# Design review: an antibody Fv against an Oceanospirillales histidine phosphatase family protein

Target, a histidine phosphatase family protein: MKQLLILRHAKSSWSHPELSDFDRPLNARGQRTAPKMAALVHEHFPDLSLILSSPARRAKETAQAVARRFGGQPHLELEPDLYHADALQIRHCLAGCDERHPCVMLVGHNPGLEECISELDGDFCDPLPTAGLVVLECAIEQWRELGDEDSGRGSVHVTALYLPRQQFPDL

Starting Fv: VH: EVKLQESGGGLVQPGGSLKLSCATSGFTFSNFNFYWVRQTPEKRLEWVAYINDKSKIIYYPDTVKGRFTISRDNAKNTLYLQMSRLKSEDTAMYYCARHRPRIGMDYWGQGTTVTVSS VL: DIVLTQSPSSLSASLGDTITITCHASQNDDAWMSWYQQKPGNIPKLLIYKNSKLYTGVPSRFSGSGSGTGFTLTISSLQPEDIATYYCQQRFVFTITFGGGTKLEIK

Predicted starting complex, target first:
Amino acid sequence: MKQLLILRHAKSSWSHPELSDFDRPLNARGQRTAPKMAALVHEHFPDLSLILSSPARRAKETAQAVARRFGGQPHLELEPDLYHADALQIRHCLAGCDERHPCVMLVGHNPGLEECISELDGDFCDPLPTAGLVVLECAIEQWRELGDEDSGRGSVHVTALYLPRQQFPDL
Amino acid sequence: EVKLQESGGGLVQPGGSLKLSCATSGFTFSNFNFYWVRQTPEKRLEWVAYINDKSKIIYYPDTVKGRFTISRDNAKNTLYLQMSRLKSEDTAMYYCARHRPRIGMDYWGQGTTVTVSS
Amino acid sequence: DIVLTQSPSSLSASLGDTITITCHASQNDDAWMSWYQQKPGNIPKLLIYKNSKLYTGVPSRFSGSGSGTGFTLTISSLQPEDIATYYCQQRFVFTITFGGGTKLEIK
């Protein structure tokens, strides 16, 4: 049994037109939301051991907020293949996780995150907003099983969805 | 069996153009990202182009940006490199390489030689 | 841009020796080091990825170590088939940098 946490990066700034998409930072709201979601993750998922993140600044900043909340215990890996990854590339990155990690977080971008979640759990079709967190329980023995074309069907289920506006309505 | 085979190399004058092809078999081409890497006569290895599985992410080093264009045809399982305004320093063996996420360039083609000389 | 400096540029050793090749990165990007082997007349082949993991089919006499800016490839019990040029390589996002290579000859 493996646990997968999918976190969409927090809200980013569009006020710096000189910056590339890769370099866009979190905006003020994203800067406030990321630590709040990090605290939620720490409270509910204390056994988190690995964070895989897109290296794009907005995703990296979101992932770093989670790592800081845990005091650096989960290993944070920047994975270039997650930058604007589609569902298949996301599954390949997950399939490459060290099998010793029972709980893994992935921080990335839409539409690939929503597509990946829908492929893994065919009954899930909810939108995933910035800083939204989806919890998946995976009835698998090894992460590499997520890389197979037939993998995840019937074995992976969304068990929780944490939305920042519902969790922190005053932000 | 994973196979990559480049073609289209040859002798060309400075300022000329060539289009390289990389034919592939033995794996699902559309699932992978690719690099073009060249090896100079001095045996230096240099990256020259990157393309992701859906052609939405494409990058070049400054040395070839604006002169080289990477593309792919997923229906034909083929990667391409269009080279324009070739210079003598572009003389090299050109390899295509499959990029496997979290591993690296695990399979390389046999290479095709490009010689830019007057 | 990261510059990878390999040392030595060439090396001559005897069968059965243990040798090390170093690769120095000009800055620490927390990037993974990979090592490639290119035998004479052949294409490059992946040996080691993620600093120390052996790629499929690579003999256990090859090992990689290091972190930050200093990395090593170690080859123990040198065999005749180990005659090659060895390259280190790092990836930052989509860009790739190779070291200049180390040519290994066996006496």

The site centred on an acidic stretch of the target containing Glu77, Glu79, Asp81 and Asp86, followed by a helical surface bearing Leu88, Gln89, His92, Cys93 and Gly96. Binder residues are marked VH or VL, and unmarked residues belong to the target. Numbering is sequential along each chain, not by an antibody scheme.

Nothing was measured at the bench: the structures and all changes in binding were computed predictions. Each design was built on, and compared with, the best one so far, called the incumbent.

## CDR-L3 and CDR-H2, from Pro80 to Asp86

Design 1 combined VH Ile57Leu, VL Arg91Tyr and VL Val93Ser, and scored far below the starting Fv. VL Arg91 had rested against Pro80 and formed a salt bridge with Asp81, while VH Ile57 had touched Tyr83 and VL Val93 had touched Phe22. The variant could not be placed reliably. Losing the positive charge opposite Asp81 was a plausible cause.

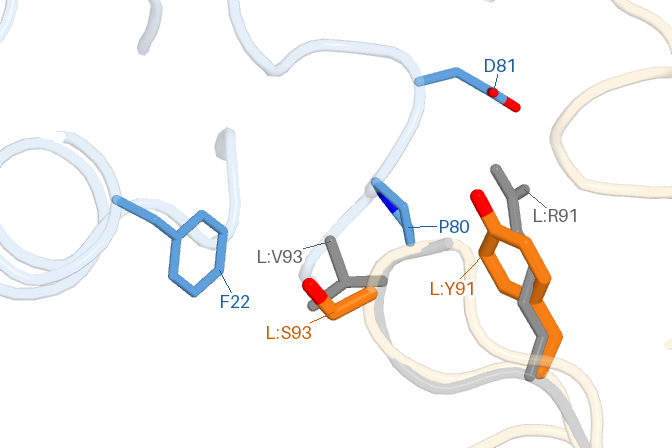
VL Val93Ser and VL Arg91Tyr overlaid on the earlier pose near Phe22, Pro80 and Asp81, with old side chains gray, new ones orange and target residues blue. Dashes in these pictures mark polar contacts in a single prediction; the description keeps to bonds found in a majority of the models.

In design 2, VH Tyr50Leu, VH Tyr59Asn and VL Arg91Gly greatly reduced predicted binding. Again, no dependable pose emerged. The two VH tyrosines had made little or no target contact, so suspicion fell on the lost Asp81 salt bridge, although they may have supported the binder's own structure.

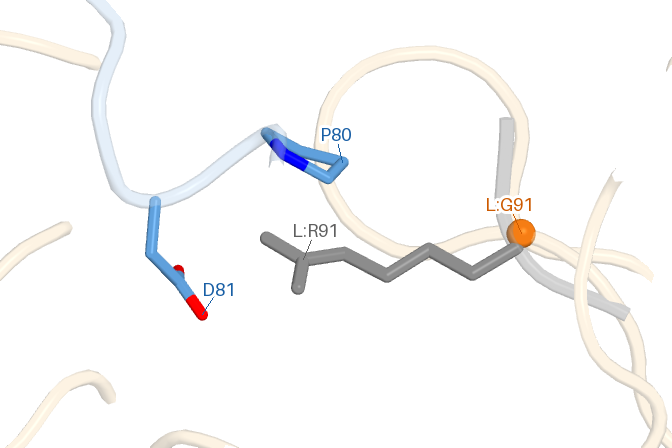
VL Arg91Gly overlaid on the earlier pose beside Pro80 and Asp81.

With VH Asp53His, VH Pro101Ala and VL Phe94Asn, the modelled interaction got stronger, and design 3 became the incumbent. VH Asp53 had held a negative charge close to Asp86; histidine instead hydrogen-bonded to that residue and lay against it and Leu88. VH Ala101 kept the proline's contact with His92 but not Asp81, and VL Asn94 largely let go of Tyr83. Relief of charge repulsion was the likeliest explanation, though no mutation was tested alone.

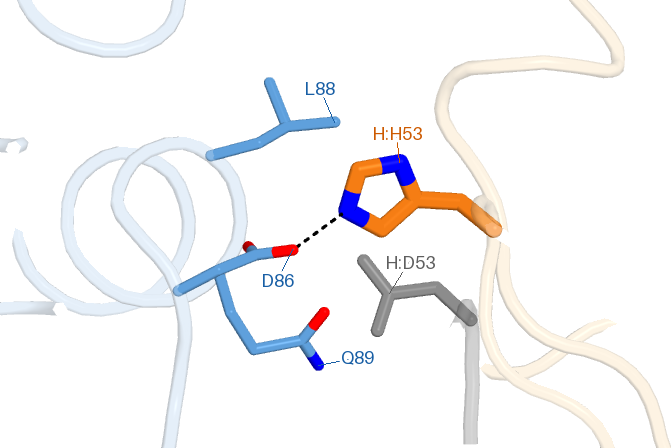
VH Asp53His with Asp86, Leu88 and Gln89.

## CDR-H1 and CDR-L1 on the flanks

Design 4 introduced VH Asn31Tyr, VL Trp32Tyr and VL Asn94Phe; predicted binding was essentially unchanged, and the incumbent stayed. VH position 31 traded Leu88 for contact and a backbone hydrogen bond with His92. VL Tyr32 kept the hydrogen bond to the Leu78 backbone but lost the packing against Glu77, and VL Phe94 found no lasting partner. Gains and losses may have cancelled.

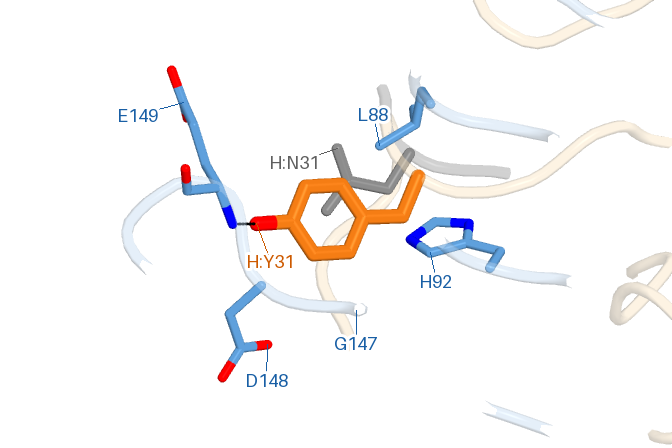
VH Asn31Tyr near Leu88, His92 and Glu149.

## CDR-H3 and the patch beside Glu77 and Glu79

Design 5, carrying VH Ile57Thr, VH Arg102Leu and VL Lys50Asn, scored far below the incumbent. VH Arg102 had paired with Glu77, and VL Lys50 with both Glu77 and Glu79, whereas VH Ile57 had only grazed His84. Removing both positive charges probably left the glutamates without partners, but the new pose was too uncertain to confirm this.

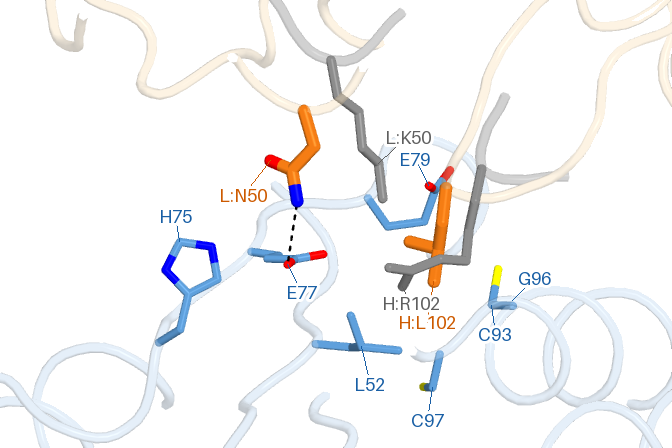
VH Arg102Leu and VL Lys50Asn with Leu52, Glu77, Glu79 and Cys93.

VH Arg102Met alone improved predicted binding, making design 6 the incumbent. Methionine gave up the Glu77 salt bridge but kept the packing against Leu52, Glu79, Cys93 and Gly96, and the backbone hydrogen bond to Asp81. This partly nonpolar patch apparently suited a long, flexible, neutral side chain. With VL Lys50 already serving the glutamates, arginine's charge may not have repaid the cost of shedding water.

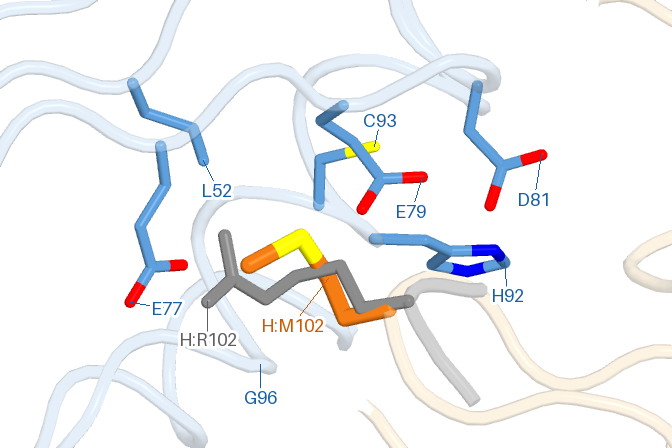
VH Arg102Met among Leu52, Glu77, Glu79, Cys93 and Gly96.

The modelled interaction got weaker in design 7, which combined VH Asn31Asp, VH Met102Arg and VL Asn51Thr. The arginine formed salt bridges to both glutamates and hydrogen bonds to the Cys93 and Gly96 backbones, yet it undid the preceding favourable mutation. VH Asp31 also brought a like charge near Glu149, a possible further penalty. VL position 51 stayed clear of the target.

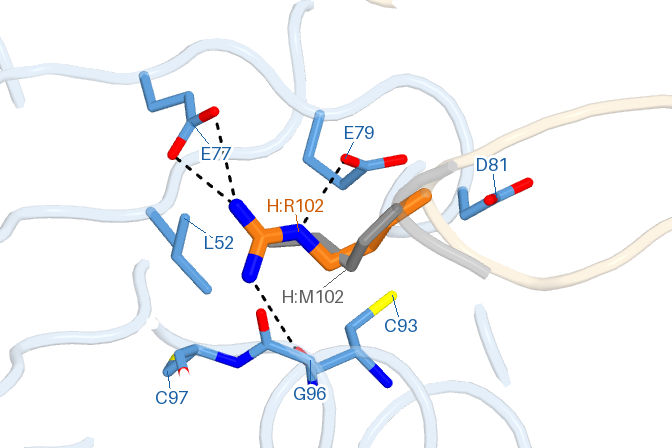
VH Met102Arg with Glu77, Glu79, Cys93 and Gly96.

Design 8 paired VH Asn31Asp and VH Met102Arg with VL Trp32Pro, a set predicted to diminish binding. The arginine again bridged both glutamates, but VH Asp31 only brushed Leu88 and His92. Proline, lacking tryptophan's broad ring and hydrogen-bond donor, lost the Glu77 packing and the bond to Leu78. Any of the three could have contributed.

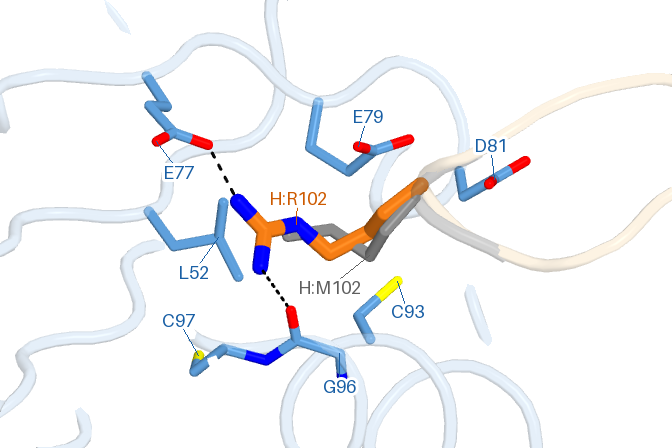
VH Met102Arg beside Leu52, Glu77, Glu79 and Asp81.

## CDR-L1 at Leu78 and CDR-H3 at His92

VH Ala101Leu, VL Asp30Gln and VL Trp32Tyr sharply reduced predicted binding in design 9. Alanine had fitted against His92 and Cys93; the bulkier leucine met Asp81, Gln89 and His92, perhaps shifting the loop. VL Gln30 lost the salt bridge to Lys60, and VL Tyr32 hydrogen-bonded to His75 in place of the Leu78 backbone. These effects could not be separated.

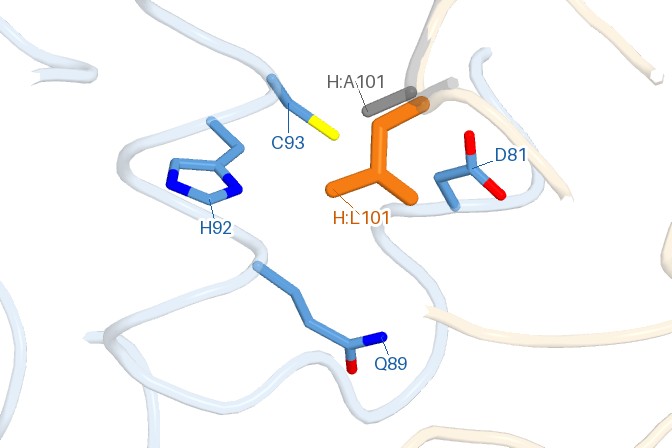
VH Ala101Leu with Asp81, Gln89, His92 and Cys93.

Design 10, VL Trp32Phe alone, scored about level with the incumbent and was not kept. Phenylalanine still lay against Glu77 but could not hydrogen-bond to Leu78, while VL Lys53 gained a salt bridge to Asp98. The hydrogen bond seemed dispensable, or at least replaceable, while aromatic packing remained.

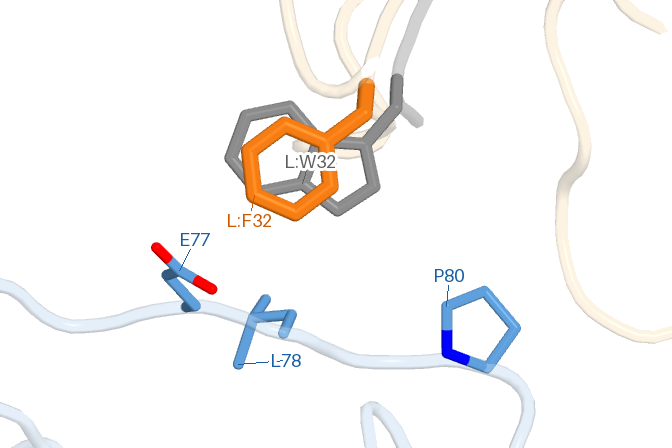
VL Trp32Phe near Glu77, Leu78 and Pro80.

In design 11, VH Lys56Glu, VH Ala101Pro and VH Met102Arg made the modelled interaction weaker. VH position 56 made no sustained contact either way, proline kept His92 but lost Cys93, and arginine recovered the glutamate salt bridges. The result fitted a preference for methionine, without excluding a cost from the other mutations.

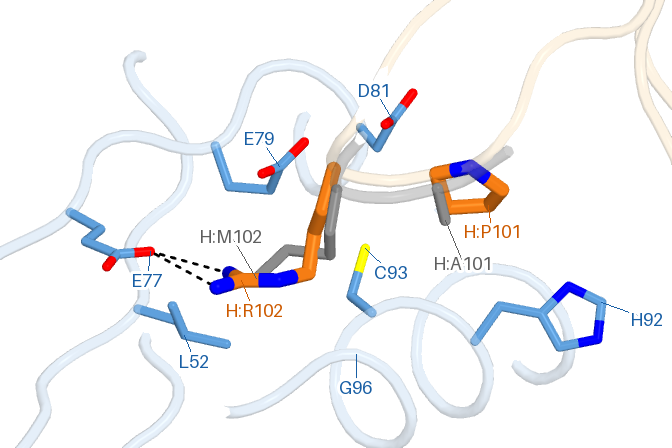
VH Met102Arg and VH Ala101Pro with Glu77, Glu79, His92 and Cys93.

## CDR-H1 and CDR-H2 around Leu88

VH Asn31Met left predicted binding about the same in design 12, which was set aside. Methionine retained Leu88 and His92 and also reached Glu149, but the extra contact brought no evident benefit.

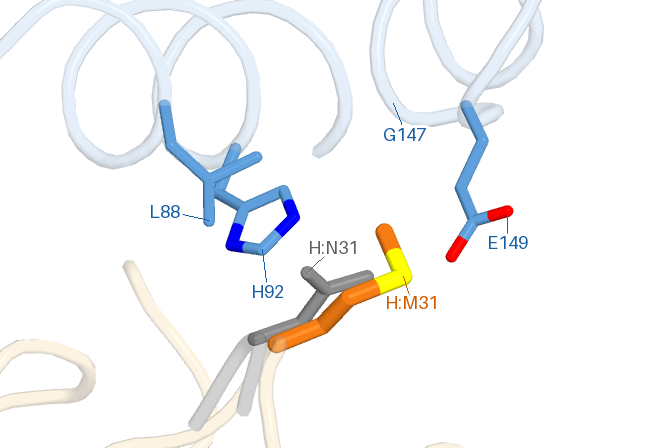
VH Asn31Met with Leu88, His92, Gly147 and Glu149.

Design 13 brought VH Asn31Tyr, VH Phe34Met and VH Asn52Asp, which together were predicted to boost binding; it became the incumbent. Tyrosine lay against Leu88 and His92, as asparagine had. VH Met34 stayed off the target, and VH Asp52 only skimmed Gln89. The contacts did not clearly explain the gain. A broader ring may have covered the helix better, but the same tyrosine had brought no net gain among the mutations of design 4.

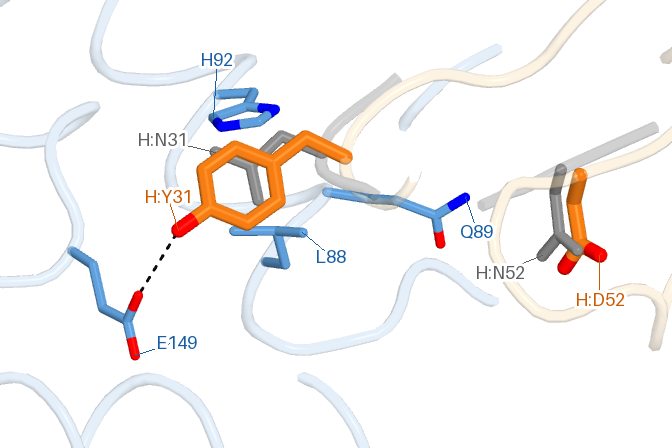
VH Asn31Tyr and VH Asn52Asp near Leu88, Gln89, His92 and Glu149.

With VH His53Thr, VH Met102Tyr and VL Phe92Met, design 14 scored below the incumbent. Threonine kept the Asp86 hydrogen bond but lost histidine's packing against Asp86, Leu88 and Gln89. VH Tyr102 left Leu52 and hydrogen-bonded to Glu77, which lost its salt bridge with VL Lys50. VL Met92 gave up Phe22. Poorer packing at all three positions probably outweighed the contacts gained elsewhere.

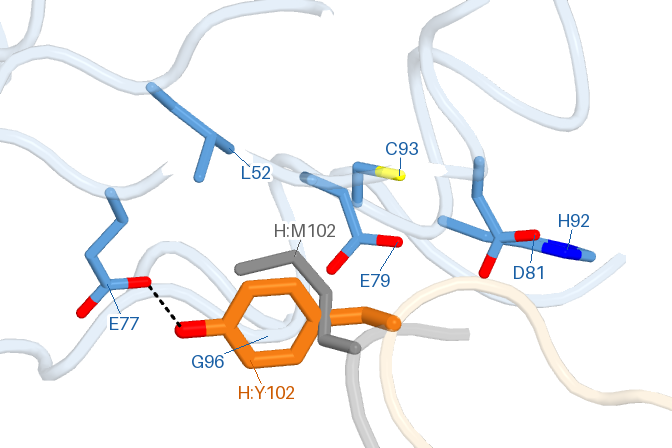
VH Met102Tyr with Leu52, Glu77, Glu79 and Cys93.

Design 15 changed only VH His53Lys, and the modelled interaction got much weaker. Although lysine might seem a natural partner for Asp86, it formed no salt bridge there and lost the hydrogen bond, touching Leu88 and bonding to Gln89 instead. The position apparently rewarded histidine's compact shape and bonding geometry more than positive charge.

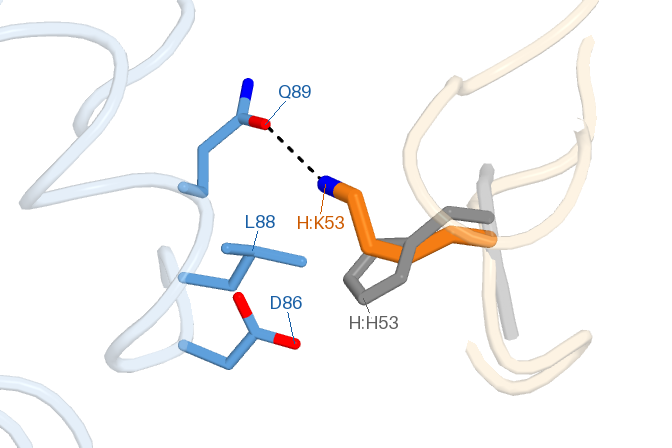
VH His53Lys with Asp86, Leu88 and Gln89.

## CDR-H3 and CDR-L3 at Asp81

Predicted binding was greatly reduced by VH His99Met, VH Met102Arg and VL Arg91Phe in design 16. Asp81 lost its hydrogen bond from VH His99, its salt bridge with VL Arg91 and its backbone hydrogen bond with VH position 102. Stranding this carboxylate was probably costly, and the salt bridges from VH Arg102 to Glu77 and Glu79 did not compensate.

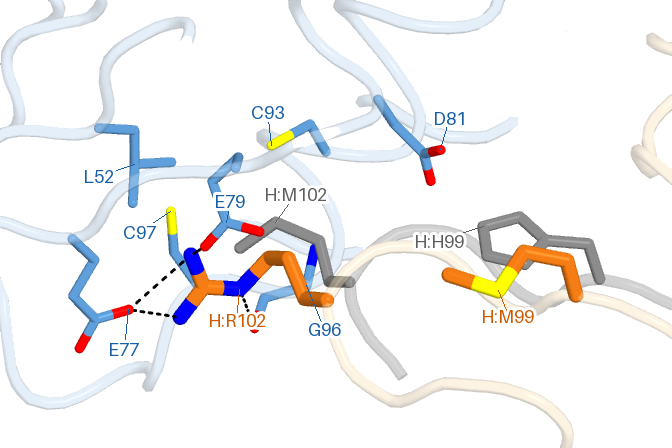
VH Met102Arg and VH His99Met with Glu77, Glu79 and Asp81.

## The interface as a whole

Design 13 was the best overall, scoring far above the start with a confidently predicted interface. It carried VH Asn31Tyr, VH Phe34Met, VH Asn52Asp, VH Asp53His, VH Pro101Ala, VH Arg102Met and VL Phe94Asn.

Final Fv: VH: EVKLQESGGGLVQPGGSLKLSCATSGFTFSYFNMYWVRQTPEKRLEWVAYIDHKSKIIYYPDTVKGRFTISRDNAKNTLYLQMSRLKSEDTAMYYCARHRAMIGMDYWGQGTTVTVSS VL: DIVLTQSPSSLSASLGDTITITCHASQNDDAWMSWYQQKPGNIPKLLIYKNSKLYTGVPSRFSGSGSGTGFTLTISSLQPEDIATYYCQQRFVNTITFGGGTKLEIK

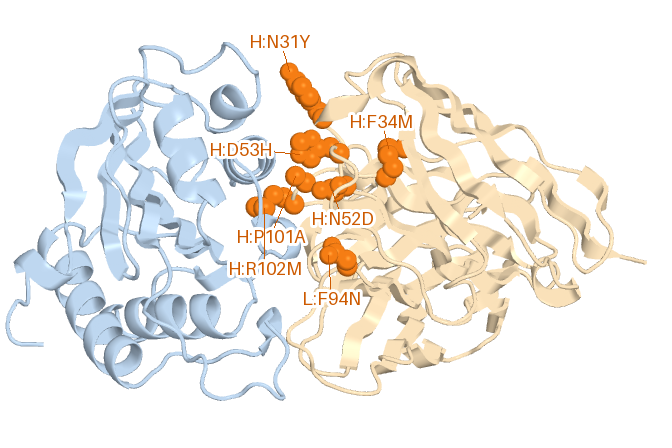
The final complex, with the target pale blue, the binder pale orange and side chains that differ from the start as orange spheres.

The predictions favoured well-placed polar partners for the target's charges: VH His99 and VL Arg91 at Asp81, VH His53 and VH Lys54 at Asp86, VL Lys50 at Glu77 and Glu79, and VL Asp30 at Lys60. Single mutations most directly supported histidine over lysine at VH 53, and neutral, flexible methionine over arginine at VH 102. Less firmly, the predictions favoured a small residue at VH 101, aromatic rings at VL 32 and VL 92, and possibly tyrosine at VH 31.

The changes to avoid, judged mostly from combined mutations, were removing Asp81's partners or VL Lys50, placing acids at VH 31 or VH 53, and adding bulk at VH 101. Despite the site's acidity, extra positive charge was no substitute for fit in these models.